# Substitutions in a minibinder against a Bacteroidales winged helix-turn-helix protein

A leucine at the very end of the target chain marked one edge of the site, which also spanned a helix face and a methionine-bearing loop. The target was a winged helix-turn-helix DNA-binding protein from Bacteroidales, and the binder was an 80-residue helical design. All structures and effects on binding were computed, and none was tested experimentally.

Target sequence: MNYNANVGNDVGNDMNDREMQLINLIRKEPKITAKDIANILNLSKRQCERIIADLKNKGMLSRRGTNRTGYWKVEDL

Starting binder sequence: SRTERRLRRLFRRIRRELRRASRRERRRIFRYAFLFLSNIEYEFPGRSFAEILRSRRFRRLLRKFERKVRAIARERRRRQ

In silico complex, binder last:
Amino acid sequence: MNYNANVGNDVGNDMNDREMQLINLIRKEPKITAKDIANILNLSKRQCERIIADLKNKGMLSRRGTNRTGYWKVEDL
Amino acid sequence: SRTERRLRRLFRRIRRELRRASRRERRRIFRYAFLFLSNIEYEFPGRSFAEILRSRRFRRLLRKFERKVRAIARERRRRQ
Repeated sequence: MNYNANVGNDVGNDMNDREMQLINLIRKEPKITAKDIANILNLSKRQCERIIADLKNKGMLSRRGTNRTGYWKVEDL
Repeated sequence: SRTERRLRRLFRRIRRELRRASRRERRRIFRYAFLFLSNIEYEFPGRSFAEILRSRRFRRLLRKFERKVRAIARERRRRQ
């Protein structure tokens, strides 16, 4: 019950779990690579990239900095 | 508890707001709810609901979420 954001939604529970796991990995390590995220969450490269793209499109995640100093920012509440 | 009642009132408010929300407003509400729940999971790993409700950090987070939801209603009223 702890994070049931899907009040009334039966289908999205697994996607919410992976999105939350990914966000929480980034909170712990903002410089984590998509490759490392995919390995930790047991996702393919494409699955991981799709989740990241969706979170960026929803305004929950952004890429900051330069190519050398890039990091992920979880947008603030 | 008092904090539990406050949380329940907030979710009742969210349901009311969603009935009237534009598509853009709905996306904002879902974004805030997602960010709220993800913060809880990050800050309170393995904690029971009762333990979370007693936390000052949770009450701060709940207040931030409340403000965001109320701002949507205020902005809507100003447009009308």

Each variant was built on the best design so far, and substitutions were carried forward only where stated.

## Binder helix 2 and the target's Met60 loop

The binder was changed by Leu35Val, and a large impairment of binding was predicted. In helix 2, Leu35 had rested against target Met60 and Leu77, whereas the variant could not be placed reliably. Valine, shorter and branched near the backbone, may have reached these nonpolar partners poorly or suited the helix less well.

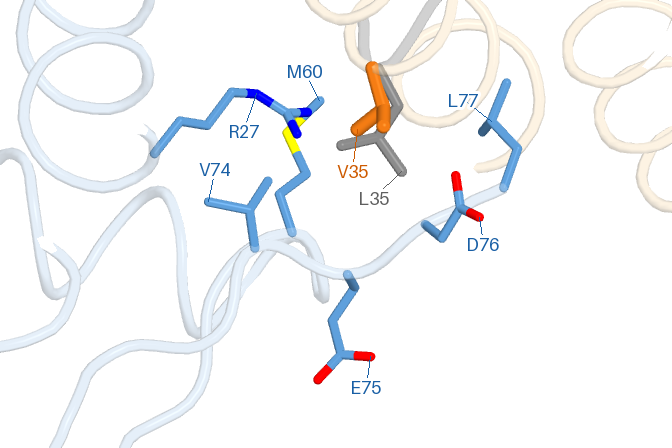
Leu35Val near target Met60 and Leu77, with the old side chain gray, the new one orange and target residues blue. Here and below, any dashes link polar atoms that lie close in one sampled model; a bond that most other predictions lack is treated as absent in the text.

With Phe30Gly, Ser38Thr and Phe65Tyr, predicted binding went down. Binder Ser38 had touched target Met20 and hydrogen-bonded to target Arg27, while Phe65 met target Leu77 and Phe30 grazed target Met60. The new arrangement was uncertain, although glycine may have loosened the helix.

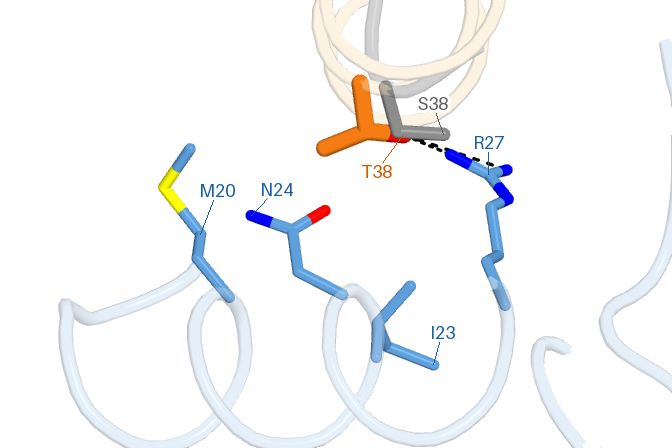
Ser38Thr beside target Met20, Ile23, Asn24 and Arg27.

When assessed, the Arg31Lys variant was predicted to bind much more strongly than the best design so far. Lysine kept the positive charge and lay against target Gly59 and Met60, as arginine had, while the binder's Ser38 gained a backbone hydrogen bond to target Asn24. The slimmer side chain perhaps let helix 2 settle better. Arg31Lys was carried forward.

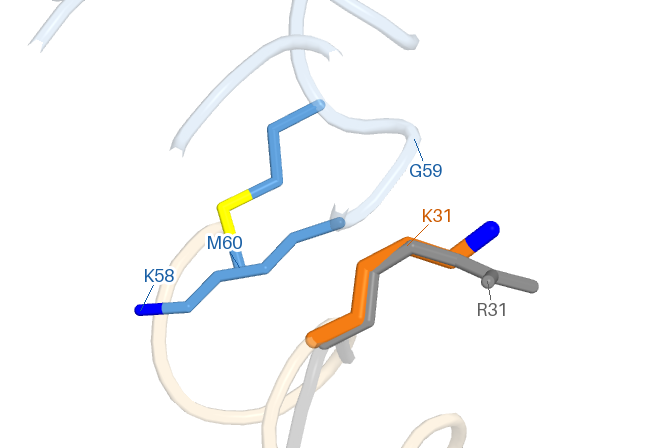
Arg31Lys beside target Lys58, Gly59 and Met60.

## The target's terminal leucine and nearby nonpolar surface

By the model's reckoning, the variant with Glu41Met and Leu61Arg was a much weaker binder. Binder Glu41 had only brushed target Met20 and Asn24, whereas Leu61, in helix 4, had contacted target Leu77. No dependable complex emerged. A charge beside that leucine was one possible cause, but neither substitution was tested alone.

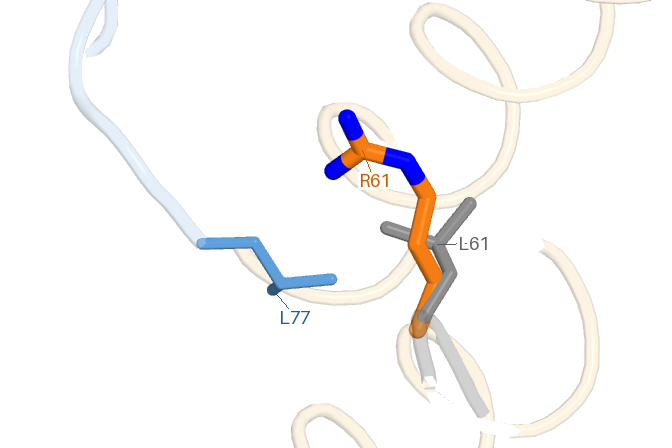
Leu61Arg near target Leu77, with the variant overlaid on the earlier pose.

Judged against the best design so far, the modelled hold of the variant with Phe30Glu, Leu35Asn and Ser38Ile was far looser. Binder Leu35 had met target Met60, Glu75 and Leu77, with Phe30 at the margin. The variant's placement was unresolved, but it lacked both nonpolar side chains and the serine hydroxyl suited to target Arg27.

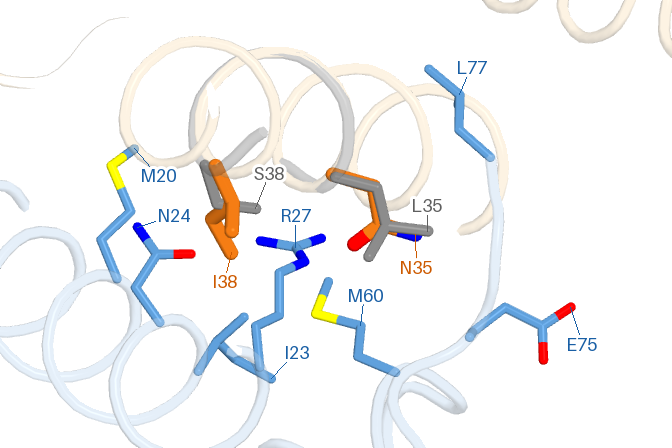
Ser38Ile and Leu35Asn overlaid on the earlier pose, near target Met20, Arg27, Met60 and Leu77.

There was reason to expect that Phe34Glu with Leu35His left binding about the same. Binder Phe34 had nestled among target Glu19, Met20, Ile23, Leu55 and Met60, of which glutamate retained only Met20. Histidine still touched target Met60 and Leu77 and hydrogen-bonded to the target's Glu75 backbone.

The binder also shifted. Its Lys31 left target Gly59 and Met60 for a hydrogen bond to target Asn16 and a salt bridge with target Glu19, its Tyr32 reached target Lys58, and its Phe36 lost target Leu77. New polar contacts may have offset the lost packing. The pair was not retained.

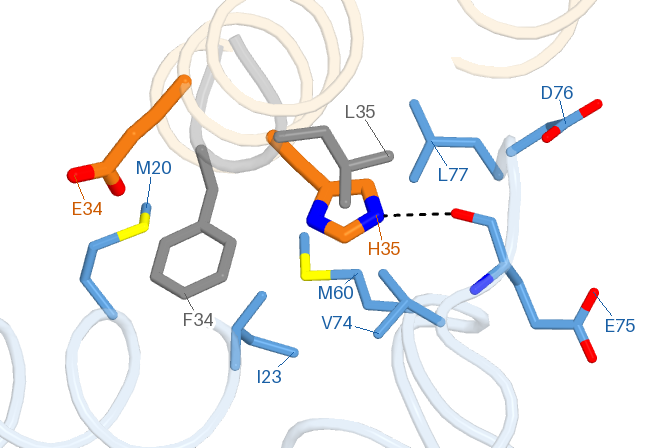
Leu35His and Phe34Glu near target Met20, Met60, Glu75 and Leu77.

The binder was altered by Arg28Lys and Lys68Arg, and predicted binding was severely impaired. Binder Arg28 had made no lasting contact, and Lys68 had leaned on target Leu77. The variant had no well-defined position, and the earlier contacts did not explain such a cost for charge-preserving changes.

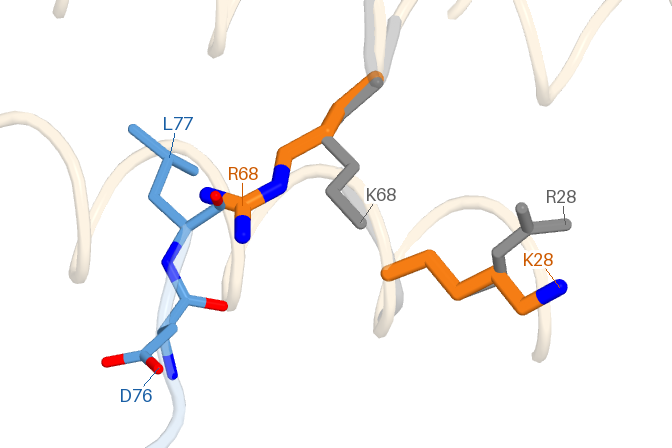
Lys68Arg and Arg28Lys overlaid on the earlier pose, with target Asp76 and Leu77.

For Tyr32Pro with Asn39Lys, computed binding fell steeply. Binder Tyr32 had lain against target Leu77, and Asn39 had hydrogen-bonded to target Arg27. The new contacts were uncertain, but proline could have distorted helix 2, and lysine could have repelled the arginine.

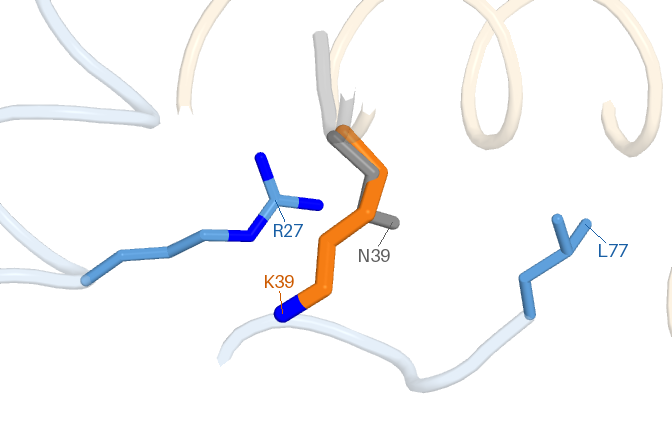
Asn39Lys overlaid on the earlier pose, near target Arg27 and Leu77.

The variant with Tyr32Asp and Phe34Leu was predicted to bind far less strongly than the best design so far. It removed the rings facing target Leu77 and the patch around target Ile23, and its docking was unreliable. Reduced nonpolar packing was a plausible cause, although Phe34 had earlier been replaced without net cost.

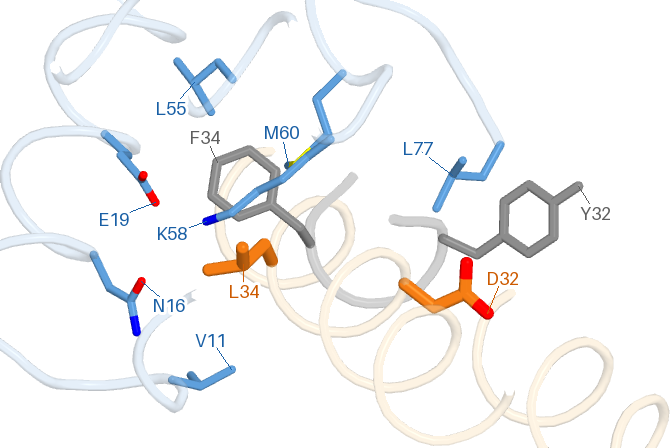
Phe34Leu and Tyr32Asp with target Glu19, Leu55, Met60 and Leu77.

The model rated the variant with Tyr32Arg and Phe65Ala a much weaker binder. Binder Tyr32 had contacted target Leu77, which Phe65 by then only skimmed. No clear binding mode remained, possibly because the aromatic surroundings of that leucine had been thinned.

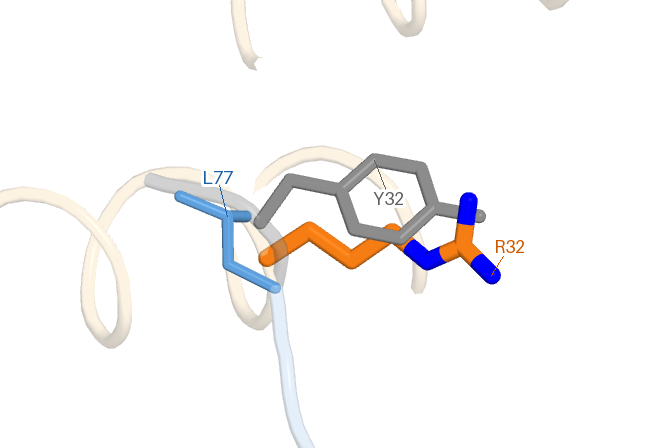
Tyr32Arg overlaid on the earlier pose, beside target Leu77.

## Along the binding face of helix 2

Against the best design so far, the predicted hold of the variant with Phe36Leu, Tyr42Glu and Lys64Met was much looser. Binder Phe36 and Lys64 had adjoined target Leu77, while Tyr42 lay across target Asn24, Arg27 and Lys28. The geometry became uncertain. Glutamate complemented those basic residues in charge but may have been a poor replacement for a broad ring.

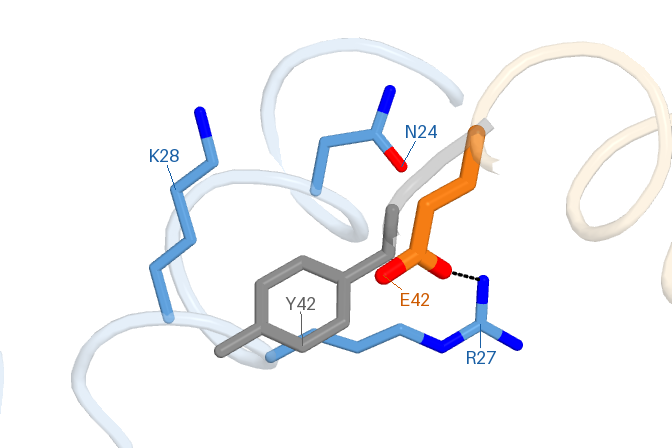
Tyr42Glu beside target Asn24, Arg27 and Lys28.

Together, Lys31Trp, Leu35Phe and Phe36Val were expected to make binding far weaker. The original residues had covered the target surface from Gly59 and Met60 to Leu77. Larger rings may have crowded the Met60 loop, though there was no trustworthy placement to confirm it.

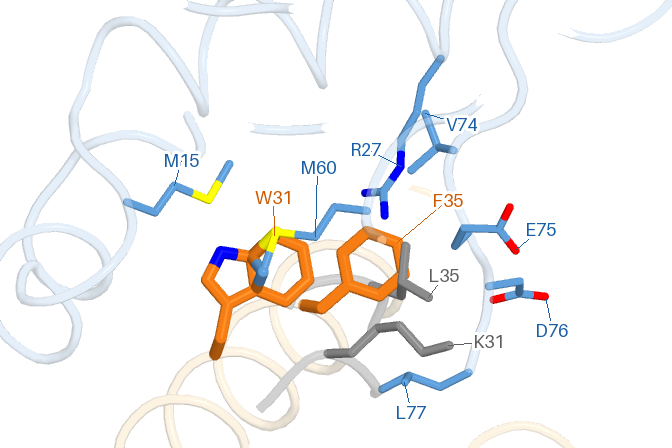
Leu35Phe and Lys31Trp with target Met60, Glu75 and Leu77.

The binder was changed by Phe34Tyr and Glu41Asp, and a large loss of predicted binding followed. Tyrosine hydrogen-bonded to the backbone of target Asn16 and Met20 and kept the packing on target Met20, Ile23 and Met60, but not on Glu19 or Leu55. Aspartate turned marginal contacts into packing on target Met20 and a hydrogen bond to target Asn24. However, binder Ser38 lost its backbone bond to target Asn24, and Asn39 lost its bond to target Arg27. The new bonds apparently did not repay those losses.

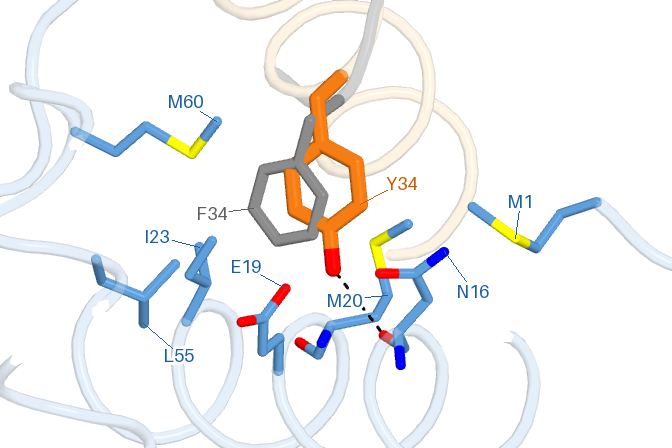
Phe34Tyr among target Asn16, Glu19, Met20, Ile23, Leu55 and Met60.

With Ser38Glu and Tyr42Gln, predicted binding dropped sharply. Both original residues had engaged target Asn24 and Arg27, and the variant found no convincing fit. Glutamate may have been too large for the serine's place, and losing the ring may have added to the cost.

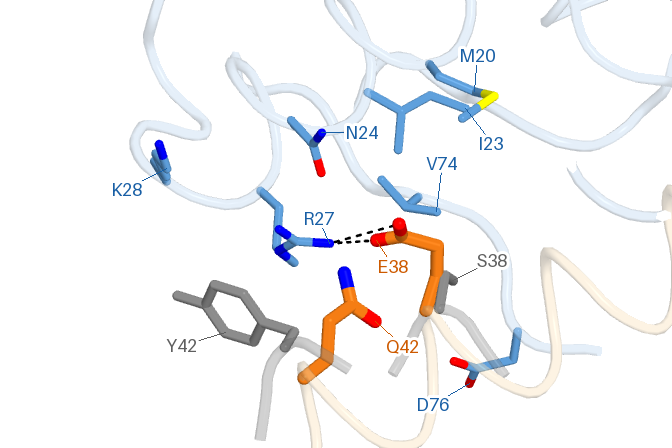
Ser38Glu and Tyr42Gln near target Met20, Asn24, Arg27 and Lys28.

## Around target Arg27 and Asp17

On assessment, the variant with Leu35Lys and Asn39Gln was predicted to bind less strongly than the best design so far. Lysine preserved leucine's contacts and added a hydrogen bond to the target's Glu75 backbone. Glutamine gave up target Arg27 to touch target Asp76 and bond to the target's Leu77 backbone, which binder Lys64 now also bonded. The backbone bond of binder Ser38 moved from target Asn24 to Arg27, while binder Lys31 and Leu61 lost target Gly59 and Leu77, respectively. This rearrangement may have cost more than it supplied.

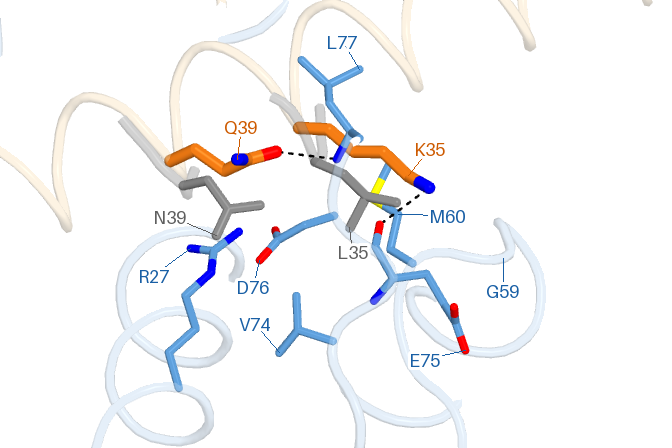
Leu35Lys and Asn39Gln near target Arg27, Met60, Glu75, Asp76 and Leu77.

By the model's reckoning, the variant with Leu37Phe and Glu41Arg was a stronger binder. Phenylalanine, like leucine, only grazed target Met20. Arginine replaced a barely engaged glutamate, packed against target Met20 and formed a salt bridge with target Asp17. That charge pairing was the likelier source of the gain, although it was not isolated. Both substitutions were carried forward.

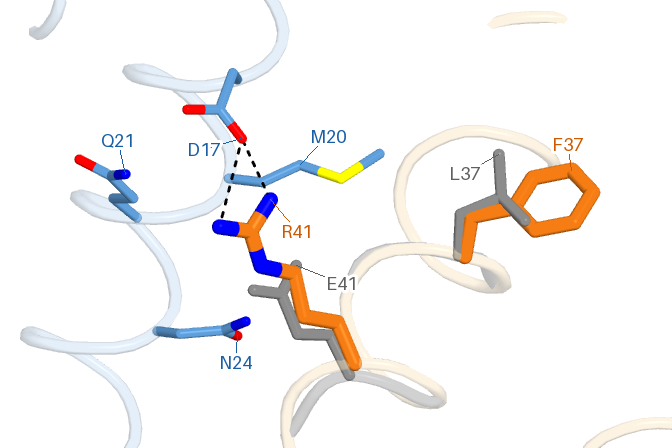
Glu41Arg and Leu37Phe near target Asp17, Met20, Gln21 and Asn24.

Judged against the best design so far, the modelled hold of the variant with Glu25Leu, Asn39Gln and Lys68Arg was firmer. Binder position 25 still made no persistent contact, and position 68 stayed against target Leu77. Here glutamine kept the hydrogen bond to target Arg27 and also packed against it, while binder Leu35 gained a backbone bond to the same arginine. All three were carried forward. Asn39Gln and Lys68Arg had each appeared in a poorer variant, suggesting that the accompanying changes mattered.

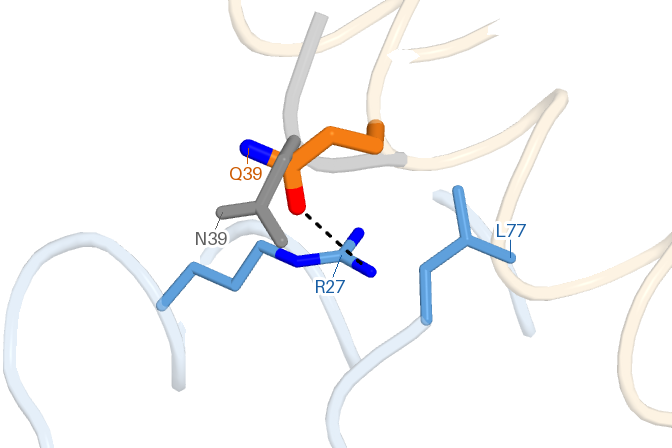
Asn39Gln with target Arg27 and Leu77.

## The flanking target loops

There was reason to expect that Lys31Glu, Phe36Val and Phe49Ile made binding much weaker. Binder Lys31 had contacted target Gly59 and Met60, Phe36 had met target Leu77, and Phe49, in helix 3, had no regular target partner. The complex was poorly defined, leaving charge reversal, reduced packing and a disturbed fold as possible causes.

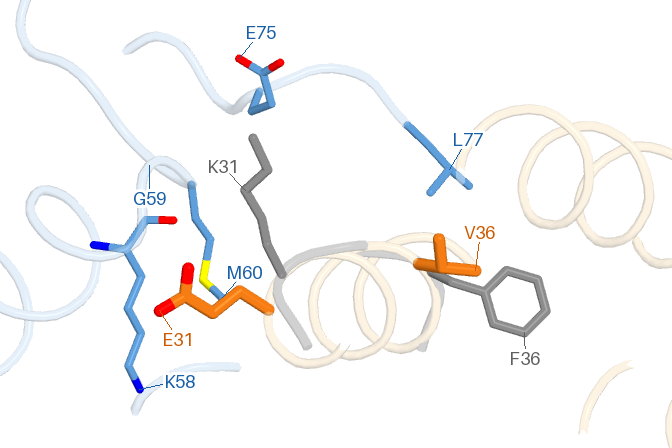
Lys31Glu and Phe36Val overlaid on the earlier pose, near target Gly59, Met60 and Leu77.

The binder was altered by Phe36Leu and Phe37Tyr, and impaired binding was predicted. Leucine maintained contact with target Leu77. Binder Phe37 had by then come to rest on target Tyr3, whereas tyrosine merely brushed target Met20. Binder Phe34 exchanged target Ile23 and Leu55 for target Asn16, and Arg41 lost its salt bridge, suggesting a less favorable seating of helix 2.

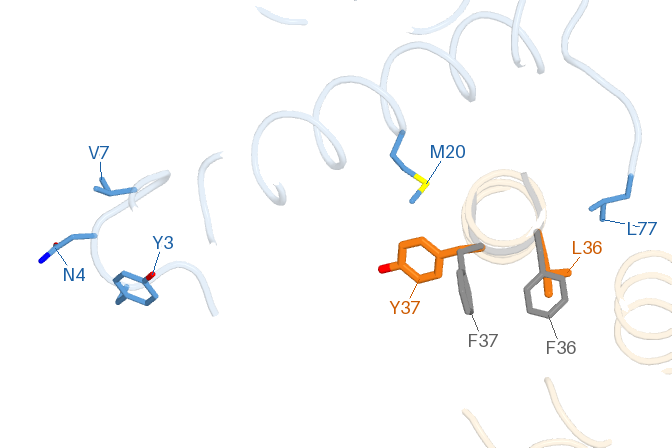
Phe37Tyr and Phe36Leu with target Tyr3, Met20 and Leu77.

## The whole interface

The best design overall carried Glu25Leu, Arg31Lys, Leu37Phe, Asn39Gln, Glu41Arg and Lys68Arg. Its predicted binding was far better than that of the starting design, and its interface was modelled with confidence.

Final binder sequence: SRTERRLRRLFRRIRRELRRASRRLRRRIFKYAFLFFSQIRYEFPGRSFAEILRSRRFRRLLRKFERRVRAIARERRRRQ

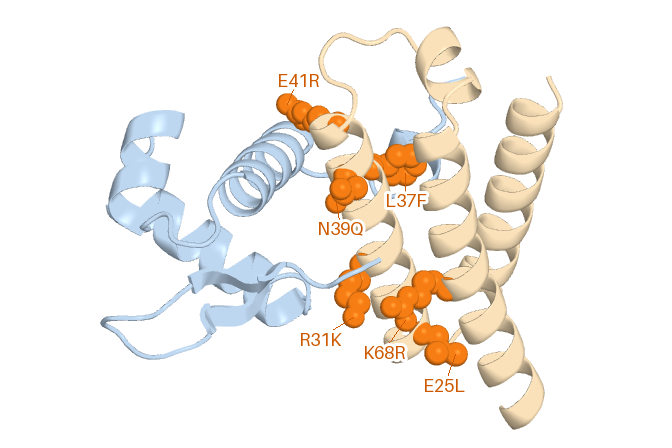
The final complex, with the target pale blue, the binder pale orange and side chains that differ from the start as orange spheres.

The predictions favored an interface carried by binder helix 2. Its nonpolar center placed Phe34 among target Met20, Ile23, Leu55 and Met60, with Leu35 and lysine at position 31 also against target Met60. Its polar side surrounded target Arg27 with a small hydroxyl at 38, an amide at 39 and a tyrosine ring at 42, and offered arginine at 41 to target Asp17. At the edges, binder Tyr32, Phe36, Phe65 and the long side chains of Lys64 and Arg68 enclosed target Leu77, while the nonpolar binder residues Phe11, Ile14 and Phe37 covered the patch formed by target Tyr3 and Val7.

The predictions disfavored valine at binder position 35. Less certainly, because the changes came in combination, they also disfavored replacing Tyr32, Phe36 or Tyr42, enlarging Ser38, or placing tryptophan or glutamate at 31. Polar residues at 34 and 35 were tolerated together in a shifted pose, but added hydrogen bonds brought no predicted gain where established contacts were lost.